Scientist: The target is a UBL3-like ubiquitin domain-containing protein from Trebouxiophyceae, possibly just one domain of it. Its sequence is MGANEVAVRFRHTCGVDSGPYPFPLAASISSLKEKLLAEWPAEGPLAGERPASVAEIKLICSGKFLENNVVLGSLKHVLGEPGSDVVVTMHVVLRPPLPAKAPAAPKAKEPESKSCCCIS
The starting design, a helical minibinder, is SFYEAKRSVEEMLRELKPQLSKELFEDVEALAMIILYEAESKGNAEKYKRNAMNMVRRRLELVRSSASASEVLRIMREYMKRLIRLLFQ

Folding the sequences together gives this model.
């Protein structure tokens, strides 16, 4: 409910949500990615998908990928801000898993393969 | 082709927009953008194709709880299957 804050919910491709977390309107998209990574759950469906760095995270808002230097305040008019109760949803896209050296992608990449609802 | 896939997405979104809540429409829109992004990057599409199909299944379950769910589910399933075929065949 902060006066100059907006609540942001991160929605992952498997359907799981993180947050919502409050961010000041002055926050950049890169800071949102840092928070998302810092709060990445250690267990549950997302644990095996934790990215190695914020560089692997892309966020989608209103159907568009957001650049790191964008500031949340610049998005208020696009988001249709009706008041401080609005929760903004951003969809999370992780980079393709290819660039890992020493198979640093999933270390035990789906020992159970059903820990995320992304598998039927 | 990618261009055909992009047009198919635009058609799906236009058809679904009046039938979905704002929140659910944004979920479907994001799913479609993610699939187009993966096709454009030319990465390993098989992992993404599997993830995209699972995400479609999850969203279909969310829609099922609405009063008009059956027609929306049919539309979403058909467009998403077509989109994935267009991008990965």
């Amino acid at each position: 409910m902060g006066a100059n804050e907006v609540a942001v919910r991160f929605r992952h491709t498997c359907g799981v949500d993180s947050g919502p977390y409050p961010f000041p309107l002055a926050a950049s998209i890169s800071s949102l990615k840092e928070k998302l990574l810092a709060e990445w759950p250690a267990e549950g469906p997302l644990a095996g998908e934790r990215p190695a760095s914020v560089a692997e995270i892309k966020l989608i808002c209103s159907g568009k990928f957001l650049e790191n230097n964008v500031v949340l305040g610049s998005l208020k008019h696009v988001l249709g801000e009706p008041g401080s109760d609005v929760v903004v949803t951003m969809h999370v896209v992780l980079r393709p898993p290819l660039p890992a050296k020493a198979p640093a992608a999933p270390k035990a990449k789906e020992p159970e393969s059903k820990s995320c609802c992304c598998i039927s | 082709s990618f261009y055909e896939a992009k047009r198919s997405v635009e058609e799906m979104l236009r058809e679904l927009k009046p039938q979905l809540s704002k929140e659910l429409f944004e979920d479907v829109e994001a799913l479609a953008m993610i699939i187009l992004y993966e096709a454009e990057s030319k990465g390993n599409a098989e992992k993404y194709k599997r993830n995209a199909m699972n995400m479609v299944r999850r969203r279909l379950e969310l829609v099922r709880s609405s009063a008009s769910a059956s027609e929306v589910l049919r539309i979403m399933r058909e467009y998403m299957k077509r989109l994935i075929r267009l991008l990965f065949q």
Where does it sit?

Colleague: On the target's strands and adjoining loops, which offer positive R9, R11 and K58, hydrophobic I60, F65 and V93, and polar T13 and H91. The binder mainly presents helix 2. All structures and binding effects here are model predictions, so experiments might show something different.

Scientist: The first step is E23R with Y37F. On binder helix 2, E23 forms salt bridges with target R9 and R11, and Y37 lies against target F65 and V93. Would these mutations hurt binding?

Colleague: Yes, they're predicted to hurt, and the complex has no reliable pose. An arginine facing arginines probably turns attraction into repulsion, though the loss of the tyrosine hydroxyl could contribute.

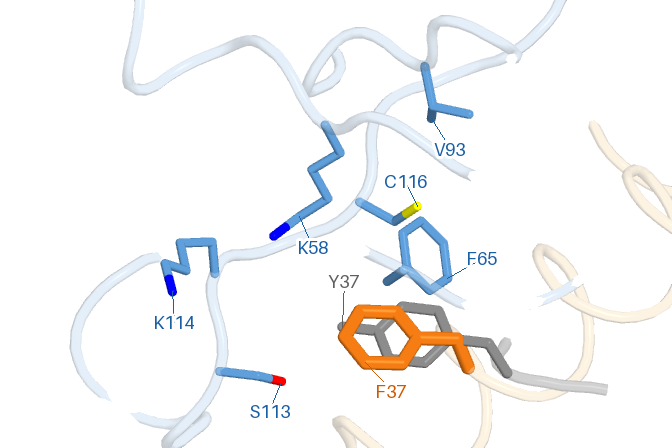
Y37F with target K58, F65 and V93, showing the old side chain in gray, the new one in orange and target residues in blue. Each close-up shows one of several predicted models, with close polar atoms joined by dashes; the discussion ignores those that don't recur across predictions.

Scientist: Next come D27G, E29V, A30S and R57E. Binder D27 pairs with target R11 and hydrogen-bonds to H91. E29 rests on target G63, A30 on H91, and R57 has no lasting contact. Does the variant gain or lose affinity?

Colleague: It's predicted to lose affinity, with its placement uncertain. Glycine drops D27's polar interactions and may loosen the helix, but any of the four could matter.

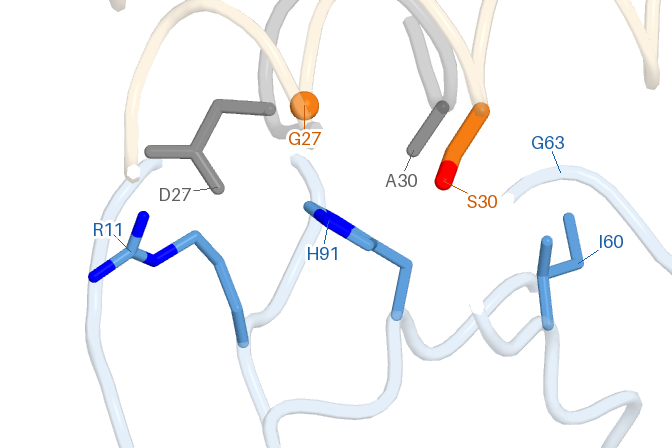
A30S and D27G with target R11, I60, G63 and H91.

Scientist: After D27Y and Y37F, how well does it bind? Those are the binder's links to target R11 and H91, and to F65 and V93.

Colleague: Probably less well than the start, and no clear binding mode emerges. Tyrosine may be too bulky at 27. Y37F appears in both this step and the first, so it remains a suspect too.

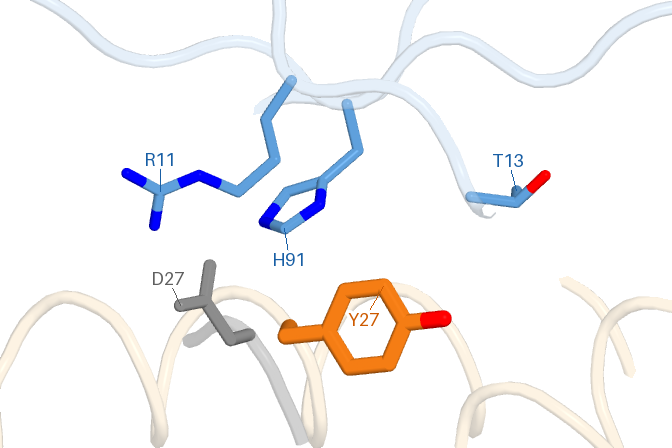
D27Y with target R11, T13 and H91.

Scientist: Verdict on E23Q, E26M, D27L and M55Q? Binder E23 and D27 both pair with target R11, E26 grazes H91, and M55 on helix 3 leans on T13.

Colleague: Detrimental in the prediction, with no dependable pose. Stripping these acids from helix 2 plausibly leaves the target's arginines without partners.

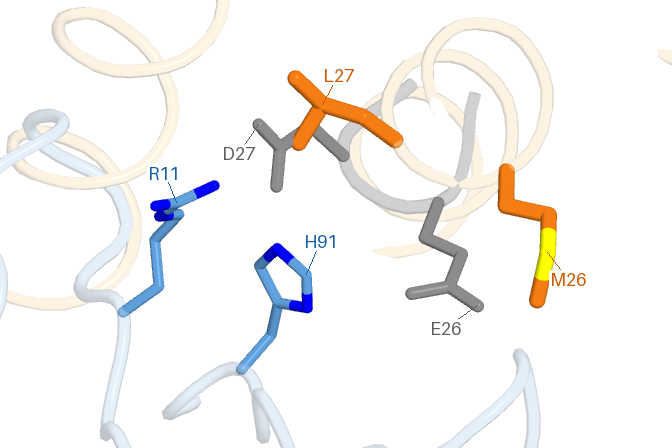
D27L and E26M with target R11 and H91, the variant overlaid on the earlier pose.

Scientist: Binder N54, on helix 3, has no stable contact, while loop residue R59 puts a positive charge near target R11. Is the N54D, R59A variant worse than the best design so far?

Colleague: Yes, it's computed to be worse, and its position is unresolved. Relieving a repulsion sounds helpful, so the contacts don't explain this.

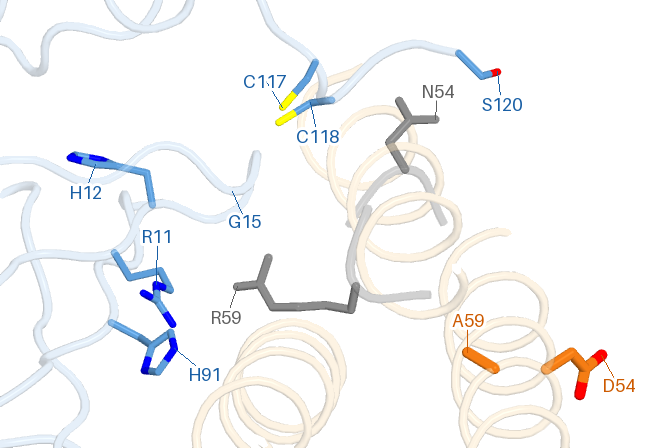
R59A and N54D with target R11, H12, G15 and H91, the variant overlaid on the earlier pose.

Scientist: Would E26Y with R57L hurt? Binder E26 only brushes target H91, and R57 doesn't consistently reach the target.

Colleague: Yes, that's expected to hurt, and again there's no trustworthy pose. Losing charged side chains might unsettle the binder's own surface, but that's a guess. We still have the starting design.

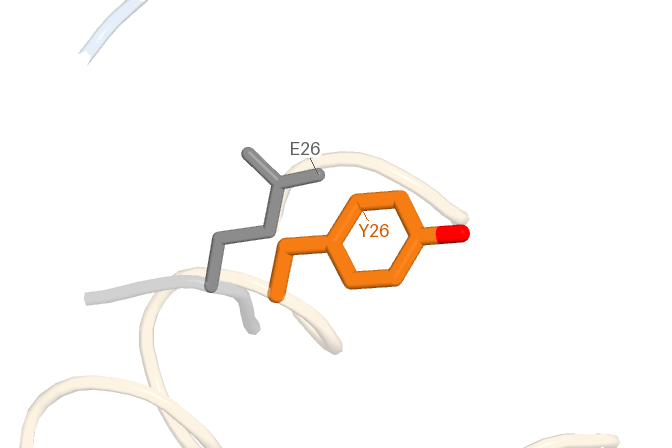
E26Y, with no target residue near enough to draw.

Scientist: Now E29Q and K42G. Binder E29 sits against target G63, and K42 on helix 3 has no regular partner. Does affinity rise or fall?

Colleague: Predicted affinity rises, making this the best design so far. Q29 stays against G63, G42 remains out of contact, and binder M33 now also meets target I60 and F65. A neutral amide may suit the exposed backbone at G63 better than an acid, though glycine could also be adjusting the fold.

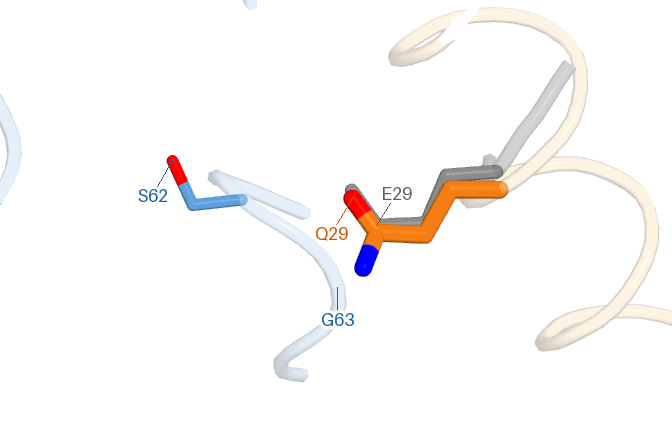
E29Q with target S62 and G63.

Scientist: From there, D27Y and Y37H. Binder D27 still holds target R11 and H91, and Y37 covers F65. How well does that bind?

Colleague: Probably far less well, with no settled pose. Tyrosine again replaces a compact polar group, and histidine offers F65 a smaller, more polar ring. Either could be costly.

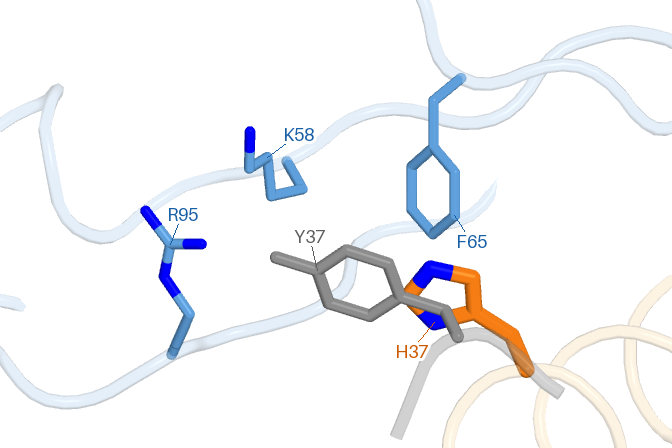
Y37H with target K58, F65 and R95, the variant overlaid on the earlier pose.

Scientist: Verdict on A30P and R59L? Binder A30 nestles against target H91, and R59 is still near R11.

Colleague: Strongly detrimental by prediction, and the binder can't be placed with confidence. Proline lacks the backbone NH that a helix needs, so it likely distorts the main binding helix. R59L may add to the cost.

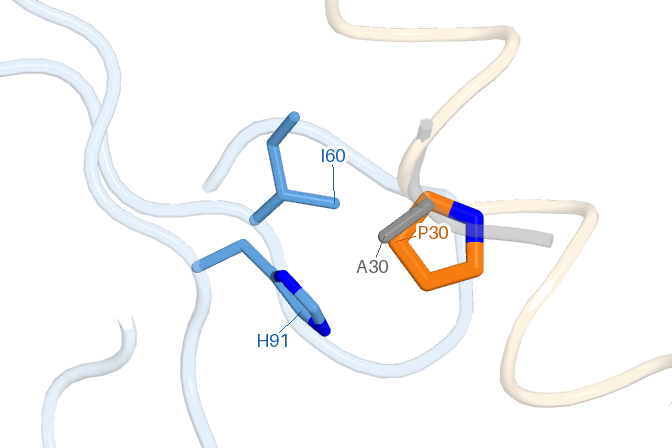
A30P with target I60 and H91.

Scientist: Then D27H and R58L, replacing the binder's partner for target R11 and H91, and a helix 3 residue that skims C14. Is that worse than the best design so far?

Colleague: No, it's modelled as about equivalent, so neither mutation is kept. H27 lies against R11 and H91 and retains the H91 hydrogen bond. L58 grazes target G15, and binder I34 gains T13, while E23 loses its salt bridge to R11. Position 27 apparently can do without a charge, perhaps because the hydrogen bond survives and new packing compensates.

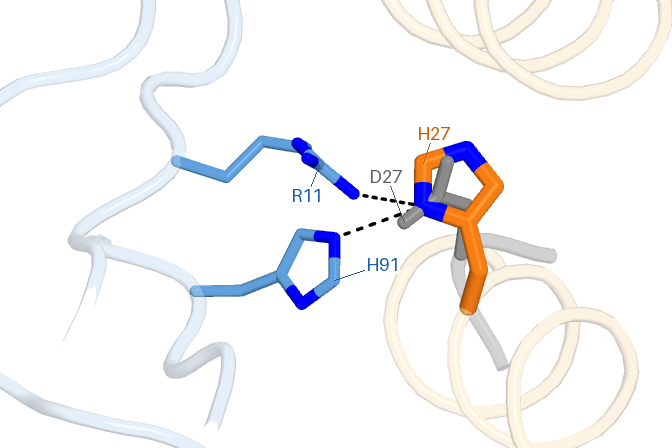
D27H with target R11 and H91.

Scientist: Would Q19Y with L31M hurt? Neither binder residue, on helices 1 and 2 respectively, keeps contact with the target.

Colleague: No, the prediction is that they help, and both are carried forward. Y19 stays off the interface, and M31 just reaches target T13. Flexible methionine may fill a little space there, but so light a touch is a thin explanation, and Y19 could be acting indirectly.

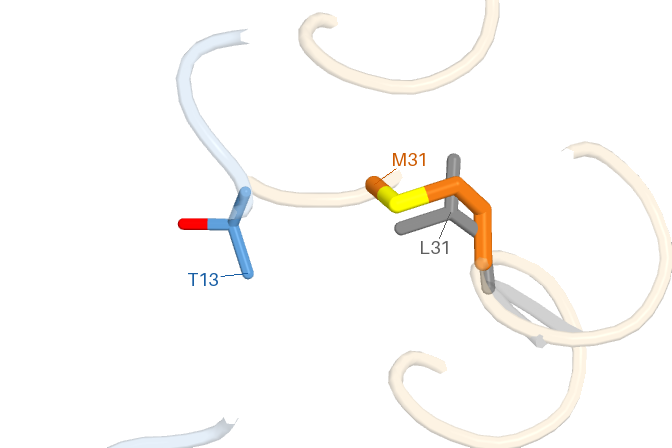
L31M with target T13.

Scientist: What about F2M and N44D, on binder helices 1 and 3, both without sustained contacts? Is affinity gained or lost?

Colleague: Neither; computed affinity is about the same, and the pair isn't adopted. The pose moves, but neither new residue engages the target, which may be why little changes.

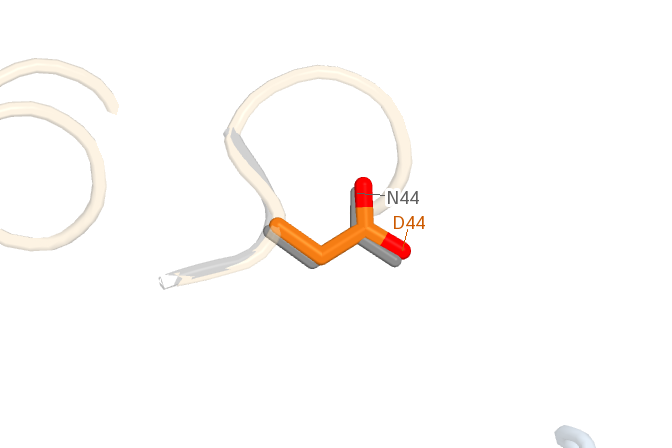
N44D, with the old binder overlaid on the new pose and no target residue near enough to draw.

Scientist: Binder S41, L60 and A67 are in loops and K81 is on helix 4, none in steady contact. After S41L, L60P, A67I and K81E, how well does it bind?

Colleague: Probably far better, and this becomes the best design so far. The new residues don't engage the target either, but the binder resettles. Its A30 meets target I60, M31 sits firmly on T13, and E38 packs against K58, while M33 leaves I60, K64 and F65. The mutations may reshape or stiffen the scaffold so that helix 2 seats differently. No single one can take the credit.

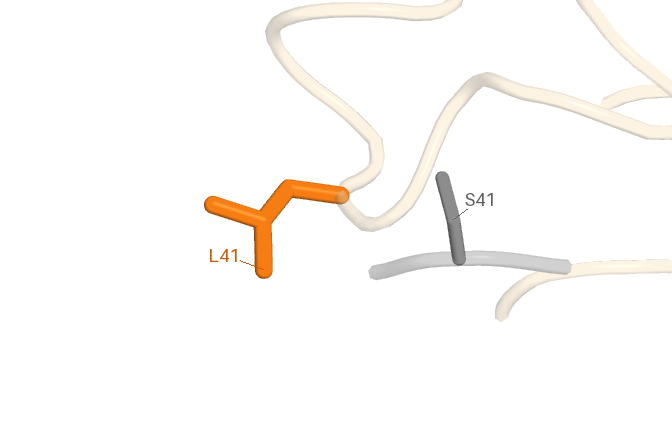
S41L, with the old binder overlaid on the new pose and no target residue near enough to draw.

Scientist: Verdict on E23V, E26Y, M33F and R58K? Binder E23 pairs with target R9 and R11, E26 now hydrogen-bonds to S62, M33 rests on G63, and R58 brushes C14.

Colleague: Predicted to be very detrimental, with a shifted pose. V23 hardly reaches R11, Y26 only skims S62 and H91, and K58 on the binder has no lasting contact. F33 still lies on G63. The lost salt bridges and hydrogen bond are the likeliest causes.

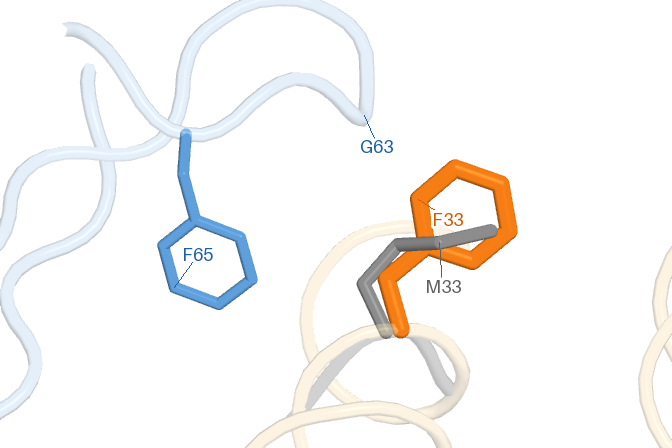
M33F with target G63 and F65.

Scientist: Take E23Q, M31I, E38L and R58H. Binder E23 and R58 are as before, and M31 is on target T13. E38 lies against target F65 and V93 and forms salt bridges with K58 and R95. Is this variant worse than the best design so far?

Colleague: Yes, it's expected to be worse. Q23 merely grazes R11, L38 moves to target P96, H58 is out of contact, and I31 keeps T13. As the pose changes, binder Q29 and N51 lose hydrogen bonds to the backbone of target G63 and T13, respectively. M33 regains I60, K64 and F65, but that seemingly can't replace the charge pairs at both ends of helix 2.

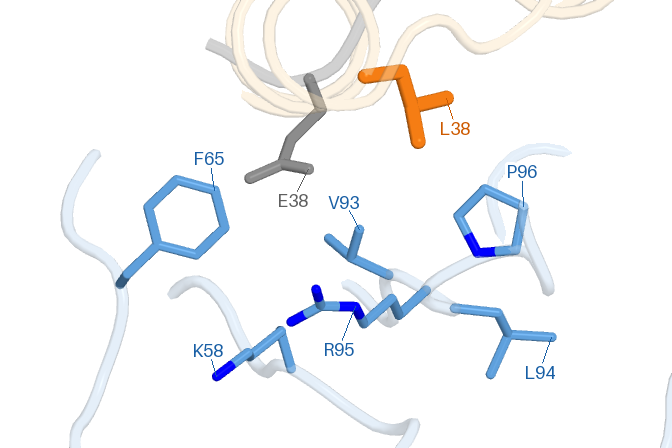
E38L with target K58, F65, V93, R95 and P96.

Scientist: Would D27E with E38Q hurt? Binder D27 holds target R11 and H91, and E38 holds K58 and R95.

Colleague: Yes, badly, according to the prediction. E27 keeps the R11 salt bridge but loses the H91 hydrogen bond. Q38 gives up its charge pairs for P96 and a hydrogen bond to the backbone of target L94. The binder shifts, E23 loses R9, Q29 loses its G63 hydrogen bond, and M33 returns to I60, K64 and F65. Length at 27 and charge at 38 may both matter.

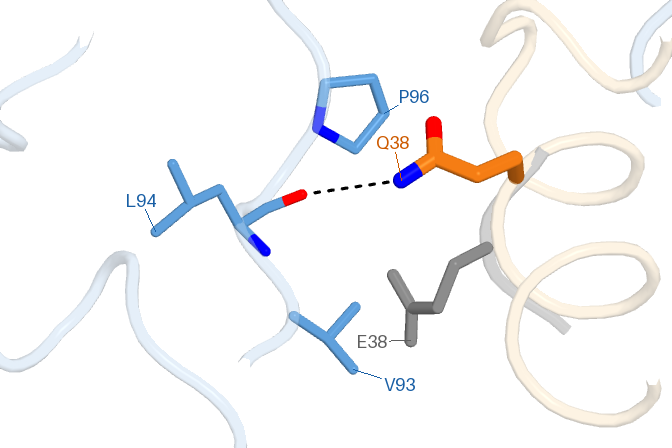
E38Q with target V93, L94 and P96, the old binder overlaid on the new pose.

Scientist: And D27Q with M31Y, changing the binder's contacts to target R11, H91 and T13? Does it gain or lose affinity?

Colleague: It's predicted to lose a great deal, with no convincing pose. Glutamine is uncharged and longer than aspartate, and a rigid tyrosine may crowd T13.

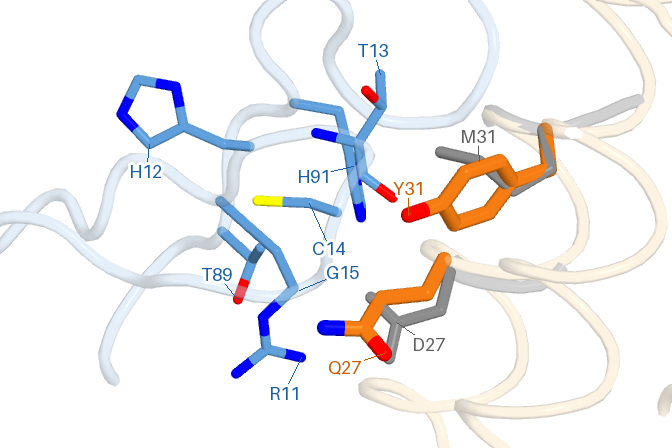
D27Q and M31Y with target R11, T13 and H91, the variant overlaid on the earlier pose.

Scientist: After D27E and Y48W, how well does it bind? Binder D27 has the same partners, and Y48 on helix 3 lies against target T13.

Colleague: Probably much less well, with the pose in doubt. Both D27E variants fare badly, suggesting that charge alone isn't enough at 27, though tryptophan might also be too large beside T13.

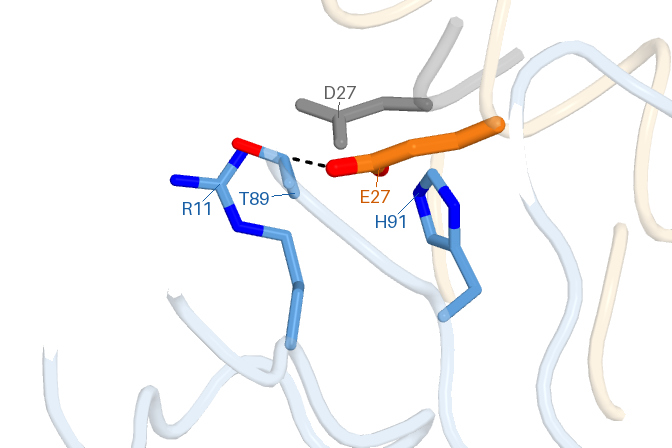
D27E with target R11, T89 and H91.

Scientist: Which design comes out best overall?

Colleague: The one carrying Q19Y, E29Q, L31M, S41L, K42G, L60P, A67I and K81E. It's predicted to bind far better than the start, with a confidently modelled interface. Its sequence is SFYEAKRSVEEMLRELKPYLSKELFEDVQAMAMIILYEAELGGNAEKYKRNAMNMVRRRPELVRSSISASEVLRIMREYMERLIRLLFQ

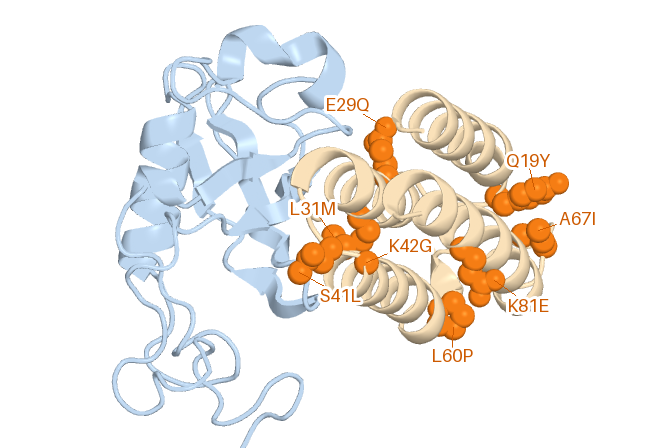
The final complex, with the target pale blue, the binder pale orange and side chains that differ from the start as orange spheres.

Scientist: So what does this target want from a binder?

Colleague: The predictions favor a helix with acids at both ends: E23 for target R9 and R11, and E38 for K58 and R95. Position 27 suits a side chain that hydrogen-bonds to H91, either aspartate, which also pairs with R11, or apparently histidine. Binder E26 and Q29 supply hydrogen bonds to target S62 and the G63 backbone.

Between the acids, they favor small A30 against target I60 and H91, hydrophobic M33 on G63 and I34 on I60 and V93, and aromatic Y37 on F65. Binder M31, Y48 and N51 gather around target T13. Scaffold positions deserve attention too, since the large predicted gain comes from outside the interface.

Because mutations come in groups, the warnings are tentative. The predictions argue against removing the acids at 23 or 38, using tyrosine or glutamate at 27, putting proline in helix 2, crowding T13 with larger rings, and assuming that R59 should go just because it sits near a like charge.